Researcher: The target is shikimate kinase from Eubacteriales, with this sequence: MKNIVFIGMPAAGKSTIGVILAKTLGFEFIDTDLIIQKQTGKLLQEIIDKDGLDRFCICEERAVMSVEQTENAVIATGGSAVYSRDAMLFLKKSSVIYYLSLPTDELLKRLGNIKTRGIAMRPGESVDEVFAHRKALYEEYADVTVDCFGKTTEQIVAEIMDYHKIIGAKEVRNA

The starting design is a 64-residue minibinder: MSEEEILEELARKAAEILRKQGYSEEEIELLLELFRKMAGDRGSIPPERLFRKFMKLVKRFFPK

This is the structural model for those sequences.
Amino acid sequence: MKNIVFIGMPAAGKSTIGVILAKTLGFEFIDTDLIIQKQTGKLLQEIIDKDGLDRFCICEERAVMSVEQTENAVIATGGSAVYSRDAMLFLKKSSVIYYLSLPTDELLKRLGNIKTRGIAMRPGESVDEVFAHRKALYEEYADVTVDCFGKTTEQIVAEIMDYHKIIGAKEVRNA
Amino acid sequence: MSEEEILEELARKAAEILRKQGYSEEEIELLLELFRKMAGDRGSIPPERLFRKFMKLVKRFFPK
Repeated sequence: MKNIVFIGMPAAGKSTIGVILAKTLGFEFIDTDLIIQKQTGKLLQEIIDKDGLDRFCICEERAVMSVEQTENAVIATGGSAVYSRDAMLFLKKSSVIYYLSLPTDELLKRLGNIKTRGIAMRPGESVDEVFAHRKALYEEYADVTVDCFGKTTEQIVAEIMDYHKIIGAKEVRNA
Repeated sequence: MSEEEILEELARKAAEILRKQGYSEEEIELLLELFRKMAGDRGSIPPERLFRKFMKLVKRFFPK
């Protein structure tokens, strides 16, 4: 079956849902944030704080594009991976891309404050402007948007499995 | 016009387009179920944008 790629904001549950889904399907689970840390020897927040957003995005692009699995994997991406067109086009080659969507105010509650670590913001930019811009990129790159608000982890996993049985098959069964 | 009515009209339009492109009625039924599931999960995505996304998805994953 084609890979499953998750995009969305950091609090959307990509890793939690991804691990459960990978176990349920017998797929490999890949977290690109862990690849960034392995490749750089640094924590994500260290890169952002010390080296800046542009350097972090370069590291993230490299990490995403280093993924060798072309099937039977669940790939959880960082919230800023959509800033790299090359990374997103690379993932689309072998994957169905799922946007795990939550309303902005639900995301803010989960993140615990207006300005949180791991959100790429330039000085003077409002949190709402960043979320609106990223949401547009998530919607553009996603093959399927999954509304996660008000759903349990089990419900979300089941919905993705239903989609992927149809879309993730390498070919439609004999007509 | 309600969003449900718009989505139903778009589903009918999708079926006609797919039929002209050579999809069987069985394939069309499966793909329209996919469209309706995507419609239930669209959040704030307008029906017309969902329709375009669905048709791109069909072209990419179910080509003729």

Where does it sit?

Modeller: Against the target helix carrying Y163, I166 and I167, and the neighbouring stretch from K135 to K151. The binder uses its second and third helices and adjoining loops. All structures and outcomes here are predictions, with no measured affinities behind them.

Researcher: How does L30I+M38S fare?

Modeller: It ranks far lower than the start. On the binder's second helix, L30 rests against target I166 and M38 against target Y163. The mutant cannot be placed reliably. Reshaping one hydrophobic side chain and removing another may spoil the fit, but their effects cannot be separated.

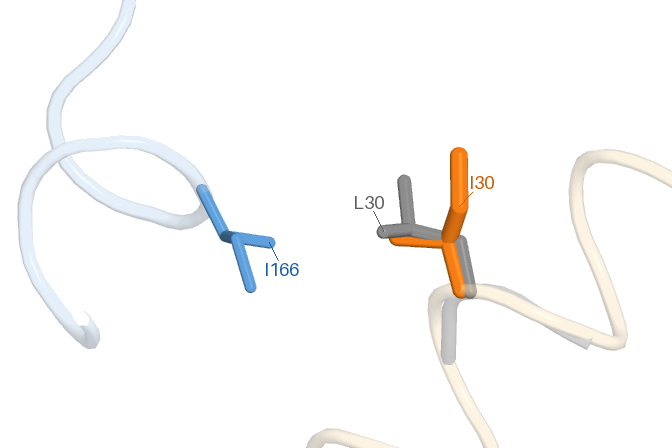
L30I is overlaid on the earlier pose beside target I166, with the old side chain gray, the new one orange and the target blue. Here and below, any dashes link polar atoms that lie close in one sampled model; the description keeps to bonds found in a majority of the models.

Researcher: What about E16R?

Modeller: It ranks higher and becomes the best design so far. Neither glutamate nor arginine at this first-helix position keeps a steady contact with the target, so the contacts do not explain the gain.

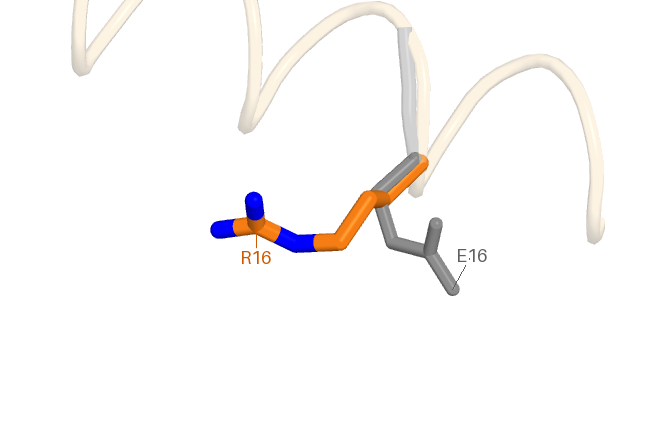
E16R is shown with no target residue near enough to draw.

Researcher: Building on that, M38V+D41E?

Modeller: Far lower, with no dependable pose. In the E16R design, binder M38 only grazes the target. Binder D41, also on the second helix, touches target V146, hydrogen bonds to Y163 and the D147 backbone, and forms a salt bridge with K151. A longer acid or a branched valine could disturb this arrangement.

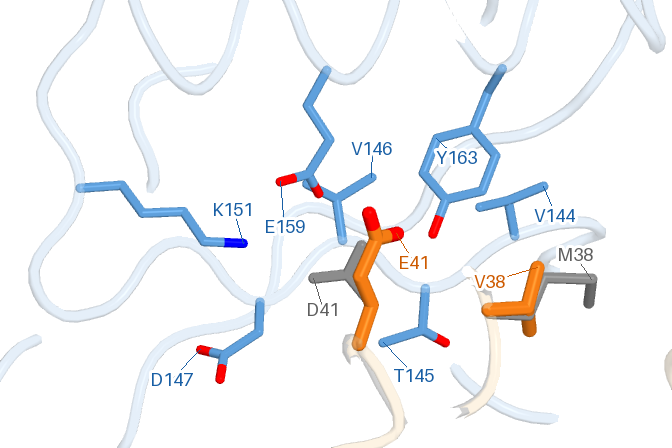
M38V+D41E is overlaid on the earlier pose near target V146, D147, K151 and Y163.

Researcher: And R60S+F61Y?

Modeller: That also ranks far lower. On the binder's third helix, R60 pairs with target D143 and hydrogen bonds to the K92 and S95 backbones, while binder F61 nestles among target K2, V96, D143 and I167. The mutant's placement is uncertain. Serine lacks arginine's reach and charge, and tyrosine adds a hydroxyl that may fit poorly.

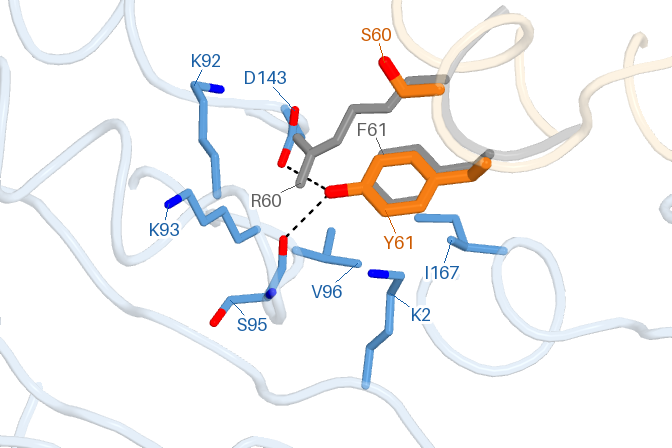
R60S+F61Y is shown with target K2, K92, S95, V96, D143 and I167.

Researcher: What does D41N do?

Modeller: It ranks about level with the best design so far and is not kept. Asparagine retains the hydrogen bond to target Y163 and touches E159, but gives up the V146, D147 and K151 contacts. Removing a negative charge near target E159 may offset those losses.

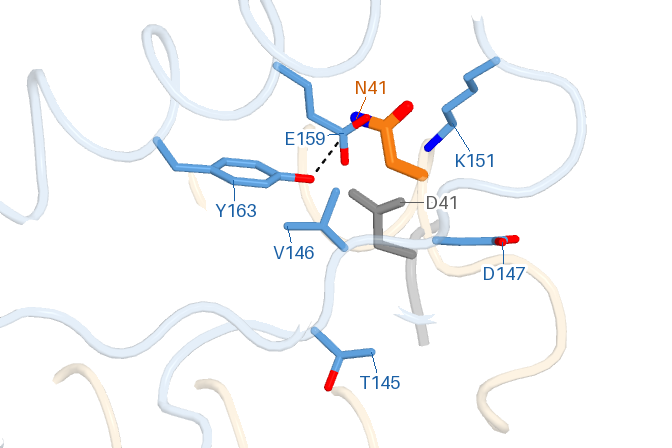
D41N is shown with target D147, K151, E159 and Y163.

Researcher: How about L57Y?

Modeller: The design ranks far lower. Leucine on the third helix lies against target D143 and I167. With tyrosine, the binder adopts a different pose, where the ring meets target V19 and F29 and the residue hydrogen bonds to the F29 backbone. The original spot probably lacks room for it.

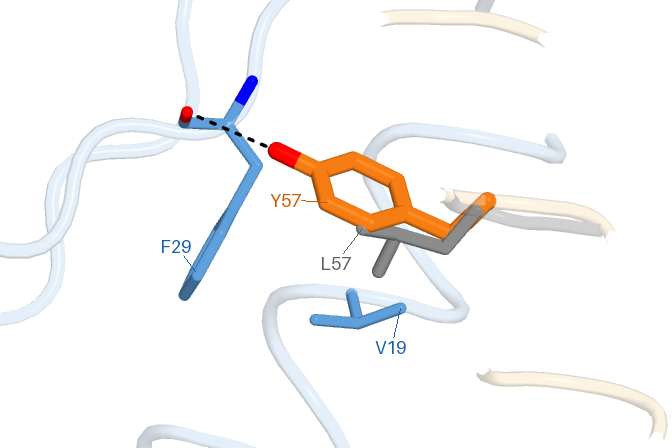
L57Y is shown near target V19 and F29, with the old binder overlaid on the new pose.

Researcher: L30I+S44Y?

Modeller: It ranks far lower, and no pose is trustworthy. Before, binder L30 touches target I166, and binder S44, in the loop between the second and third helices, hydrogen bonds to target K135. L30I is again paired with another mutation, so its own cost is unknown.

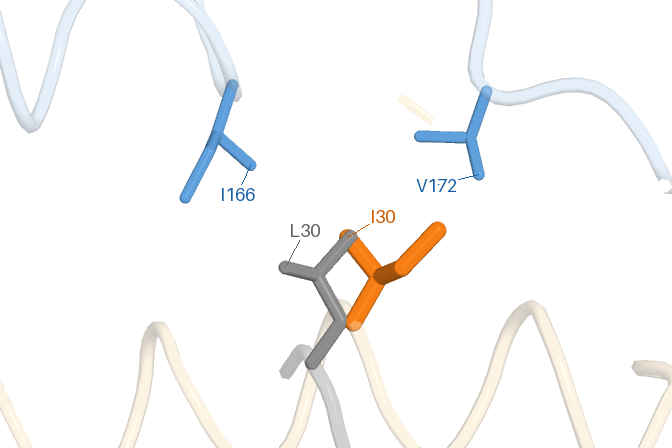
L30I is shown with target I166 and V172.

Researcher: What happens with S44W?

Modeller: This one ranks far lower too. Serine's hydrogen bond to target K135 disappears, and tryptophan only brushes S101, L102, K135 and E139. Binder K37 gains a salt bridge to target D162, but the large ring seems a poor trade for a small, well-placed hydroxyl.

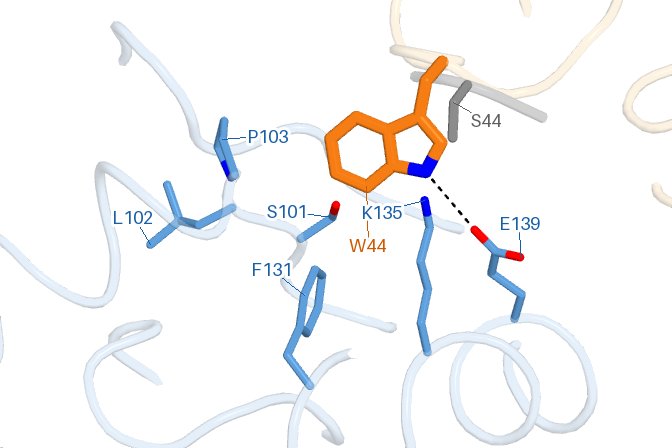
S44W is shown with target S101, L102, K135 and E139.

Researcher: And K37F?

Modeller: Far lower. This second-helix lysine lies against target Y163 and shares a backbone hydrogen bond with it. The mutant has no reliable placement. A rigid ring may not substitute for a flexible, positive side chain near the target's acidic E159 and D162.

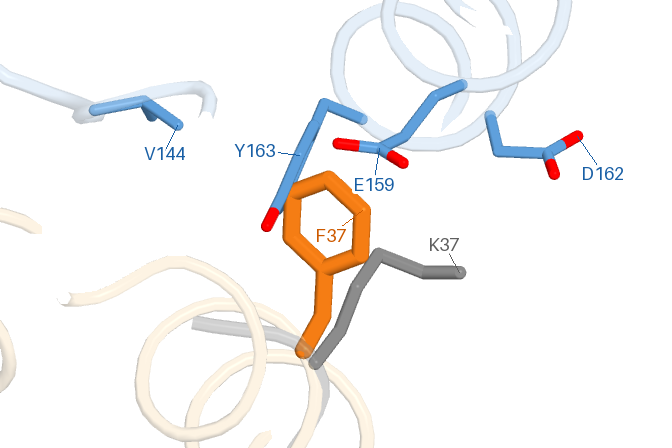
K37F is overlaid on the earlier pose near target E159, D162 and Y163.

Researcher: Where does D41G+F62W land?

Modeller: Lower than the best design so far. Glycine loses aspartate's hydrogen bonds and salt bridge. In the binder's tail, F62 touches target I166, whereas W62 hydrogen bonds to the I166 and I167 backbones and reaches A169 and K170. Other contacts shift too. Plausibly the loss at position 41, where glycine may also loosen the helix, outweighs any gain.

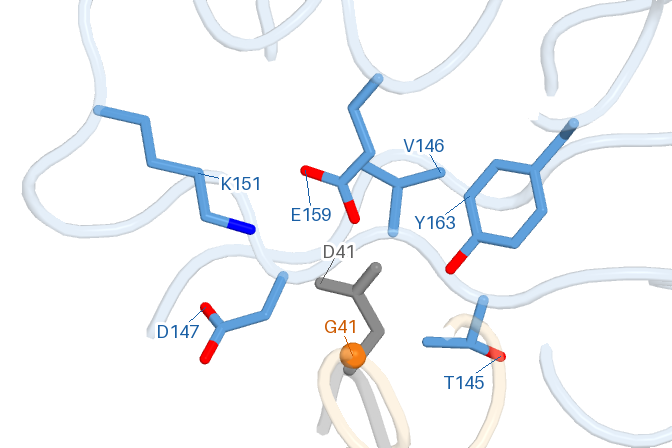
D41G is shown with target V146, D147, K151 and Y163.

Researcher: What about M38L+D41E?

Modeller: It ranks lower. Binder L38 sits more firmly against target Y163 than methionine does. Binder E41 keeps the salt bridge to target K151, but loses aspartate's hydrogen bonds and remains near the like-charged E159. Binder L34 and K37 each lose an interaction with target Y163, suggesting a poorer fit around that ring.

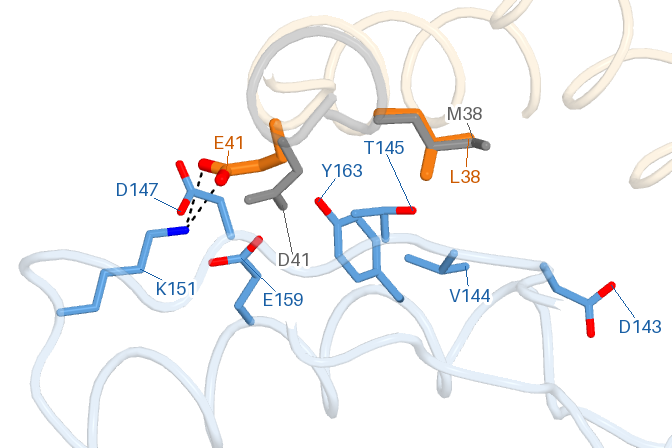
M38L+D41E is shown with target K151, E159 and Y163.

Researcher: How does S44D compare?

Modeller: It ranks far lower. Aspartate might be expected to pair with target K135, yet it makes no lasting contact where serine has a hydrogen bond. Binder D41 also leaves target V146, although binder K37 gains the bridge to target D162. A nearby opposite charge is apparently not enough.

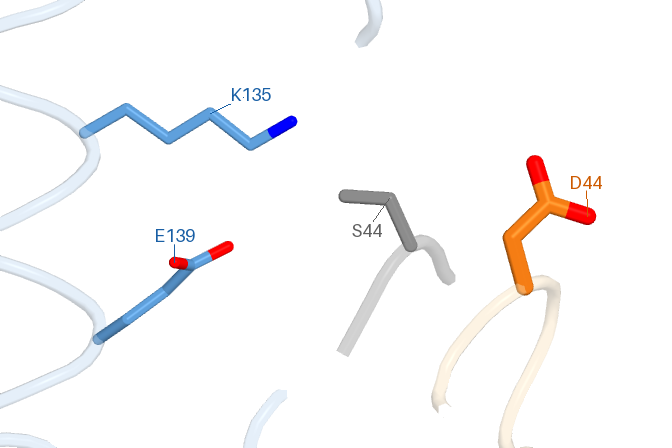
S44D is shown with target K135 and E139.

Researcher: K37D+F61L?

Modeller: The pair ranks far lower, without a credible pose. Aspartate replaces the lysine lying on target Y163 and could be repelled by the acids nearby. Leucine removes the ring that sits by target V96 and I167. Either could be responsible.

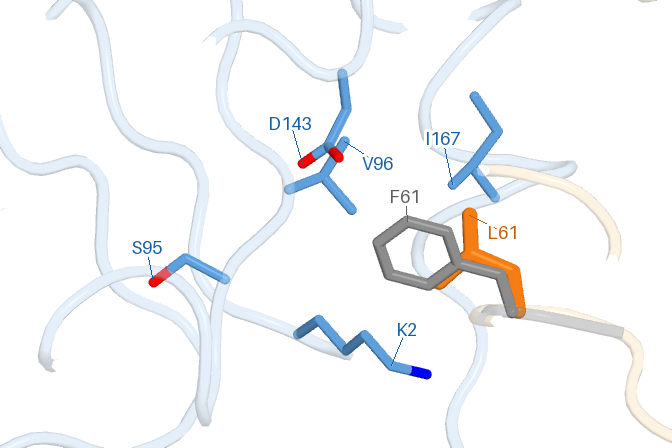
F61L is overlaid on the earlier pose near target K2, V96, D143 and I167.

Researcher: And S44F+F61L?

Modeller: Again far lower, with the binder's position unresolved. This removes both the serine that bonds to target K135 and the ring beside target V96, so it does not show what F61L costs alone.

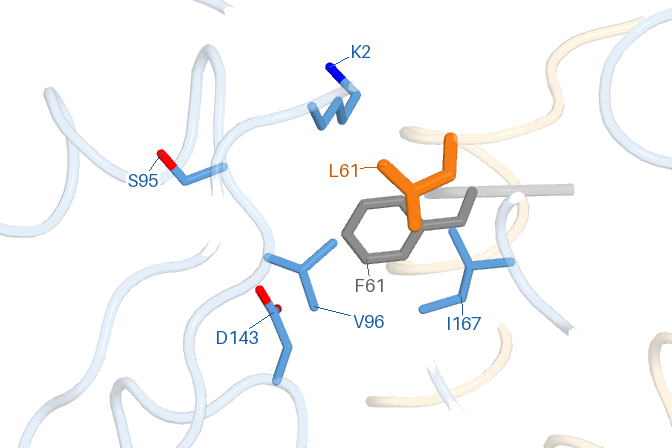
F61L is shown with target K2, V96, D143 and I167.

Researcher: What comes of L34I+R60Y?

Modeller: It ranks far lower, leaving E16R the only mutation kept. Binder L34, on the second helix, lies across target Y163 and I167, and binder R60 pairs with target D143. No clear pose emerges for the mutant. Isoleucine branches closer to the backbone and tyrosine cannot form that salt bridge, so both are plausible causes.

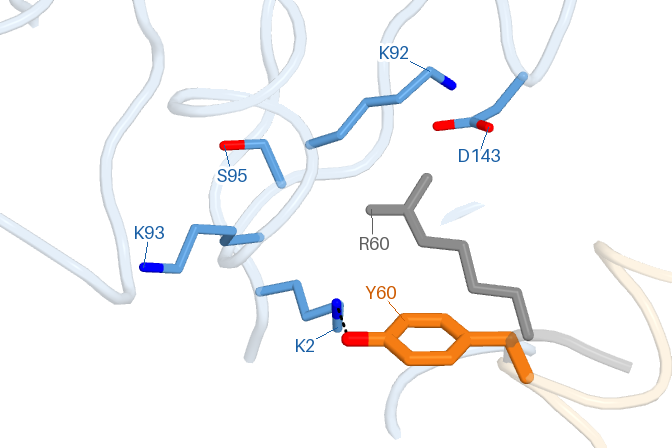
R60Y is shown with target K92, S95 and D143.

Researcher: How about G43T+F62W?

Modeller: It ranks higher and is now the best design so far. In the binder's loop, threonine touches target D147, where glycine has no steady partner. Binder W62 trades phenylalanine's contact with target I166 for hydrogen bonds to the I166 and I167 backbones and contact with A169 and K170.

Elsewhere, binder E33 meets target I166, binder K37 pairs with target D162, and binder P63 gains a backbone hydrogen bond to target K170, while binder F61 leaves target D143. The broader interface may explain the gain, but neither mutation is tested alone.

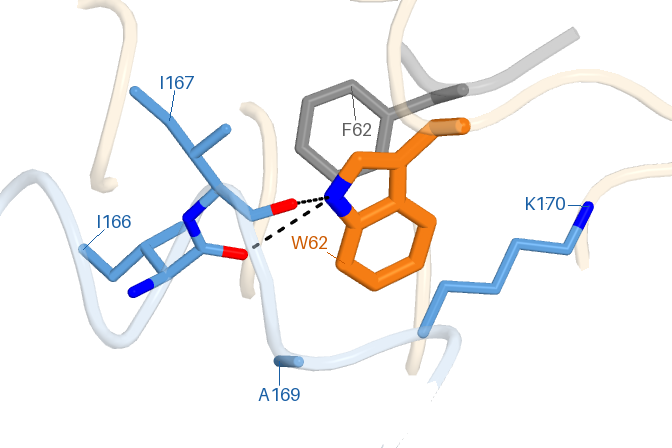
F62W is shown with target I166, I167, A169 and K170.

Researcher: On top of those, I45L+L57I?

Modeller: Higher again, and both are carried forward. In the loop, binder I45 only skims target E139 and T145, while L45 settles against E139. Binder I57 keeps leucine's contacts with target D143 and I167. The visible change is at position 45, though either mutation may contribute.

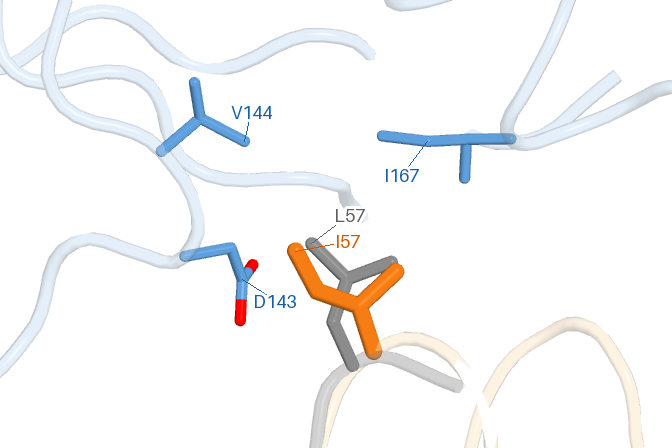
L57I is shown with target D143, V144 and I167.

Researcher: What about E27Y+L45S?

Modeller: It ranks far lower than the best design so far. On the second helix, binder E27 grazes target R173, whereas Y27 lies against target K170. Binder S45 loses leucine's contact with target E139. Despite some new packing elsewhere, the salt bridge to target K151 and hydrogen bond to K135 also go, hinting that the loop has shifted.

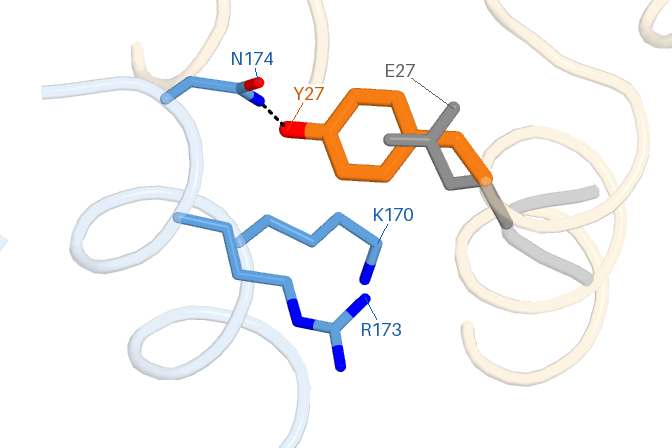
E27Y is shown with target K170, R173 and N174.

Researcher: And E33S+L34F?

Modeller: That design ranks far lower. Binder S33 scarcely reaches target I166, which E33 rests against. Binder F34 keeps leucine's contacts with target Y163, I166 and I167 and adds V144. However, target I167 loses its contact with binder I57 and its hydrogen bond with binder W62. The larger ring may push those neighbours away, although E33S could share the blame.

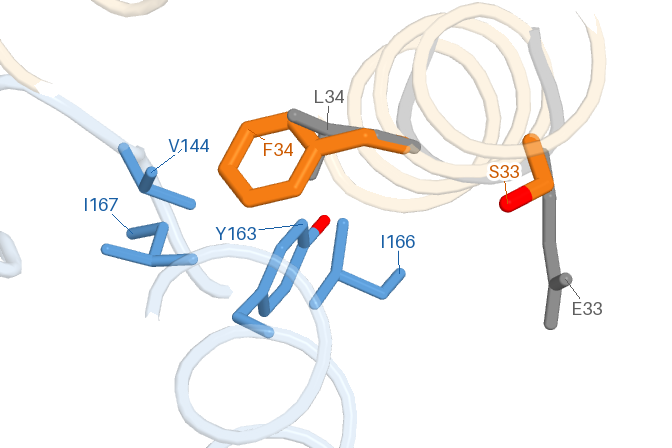
E33S+L34F is shown with target V144, Y163, I166 and I167.

Researcher: Which design is best overall?

Modeller: The one carrying E16R+G43T+I45L+L57I+F62W. It ranks far higher than the start, and its interface is predicted with confidence. Its sequence is: MSEEEILEELARKAARILRKQGYSEEEIELLLELFRKMAGDRTSLPPERLFRKFMKIVKRFWPK

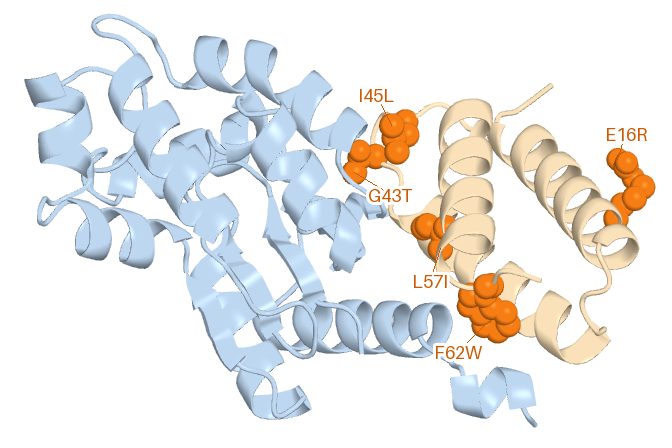
The final complex is shown with the target pale blue, the binder pale orange and the mutated side chains as orange spheres.

Researcher: What does this target want from a binder?

Modeller: The predictions favor a hydrophobic centre over target Y163, I166 and I167. The binder supplies it with leucines at 30 and 34, leucine or isoleucine at 57, and phenylalanine at 61, with M38 alongside and tryptophan at 62 adding backbone hydrogen bonds. Several of these preferences rest only on paired mutations.

Around that centre, they favor polar side chains of suitable reach: lysine at 37 by target D162, aspartate or asparagine at 41 for target Y163, serine at 44 for target K135, and arginine at 60 for target D143. Binder T43 and L45 add loop contacts. Binder R49 and K53 engage target E139, but are never varied.

They disfavor new aromatic rings at binder positions 37, 44 and 57, and aspartate at 44. With less certainty, they also disfavor a ring at 34, glycine or glutamate at 41, serine at 45, and replacing R60 or F61.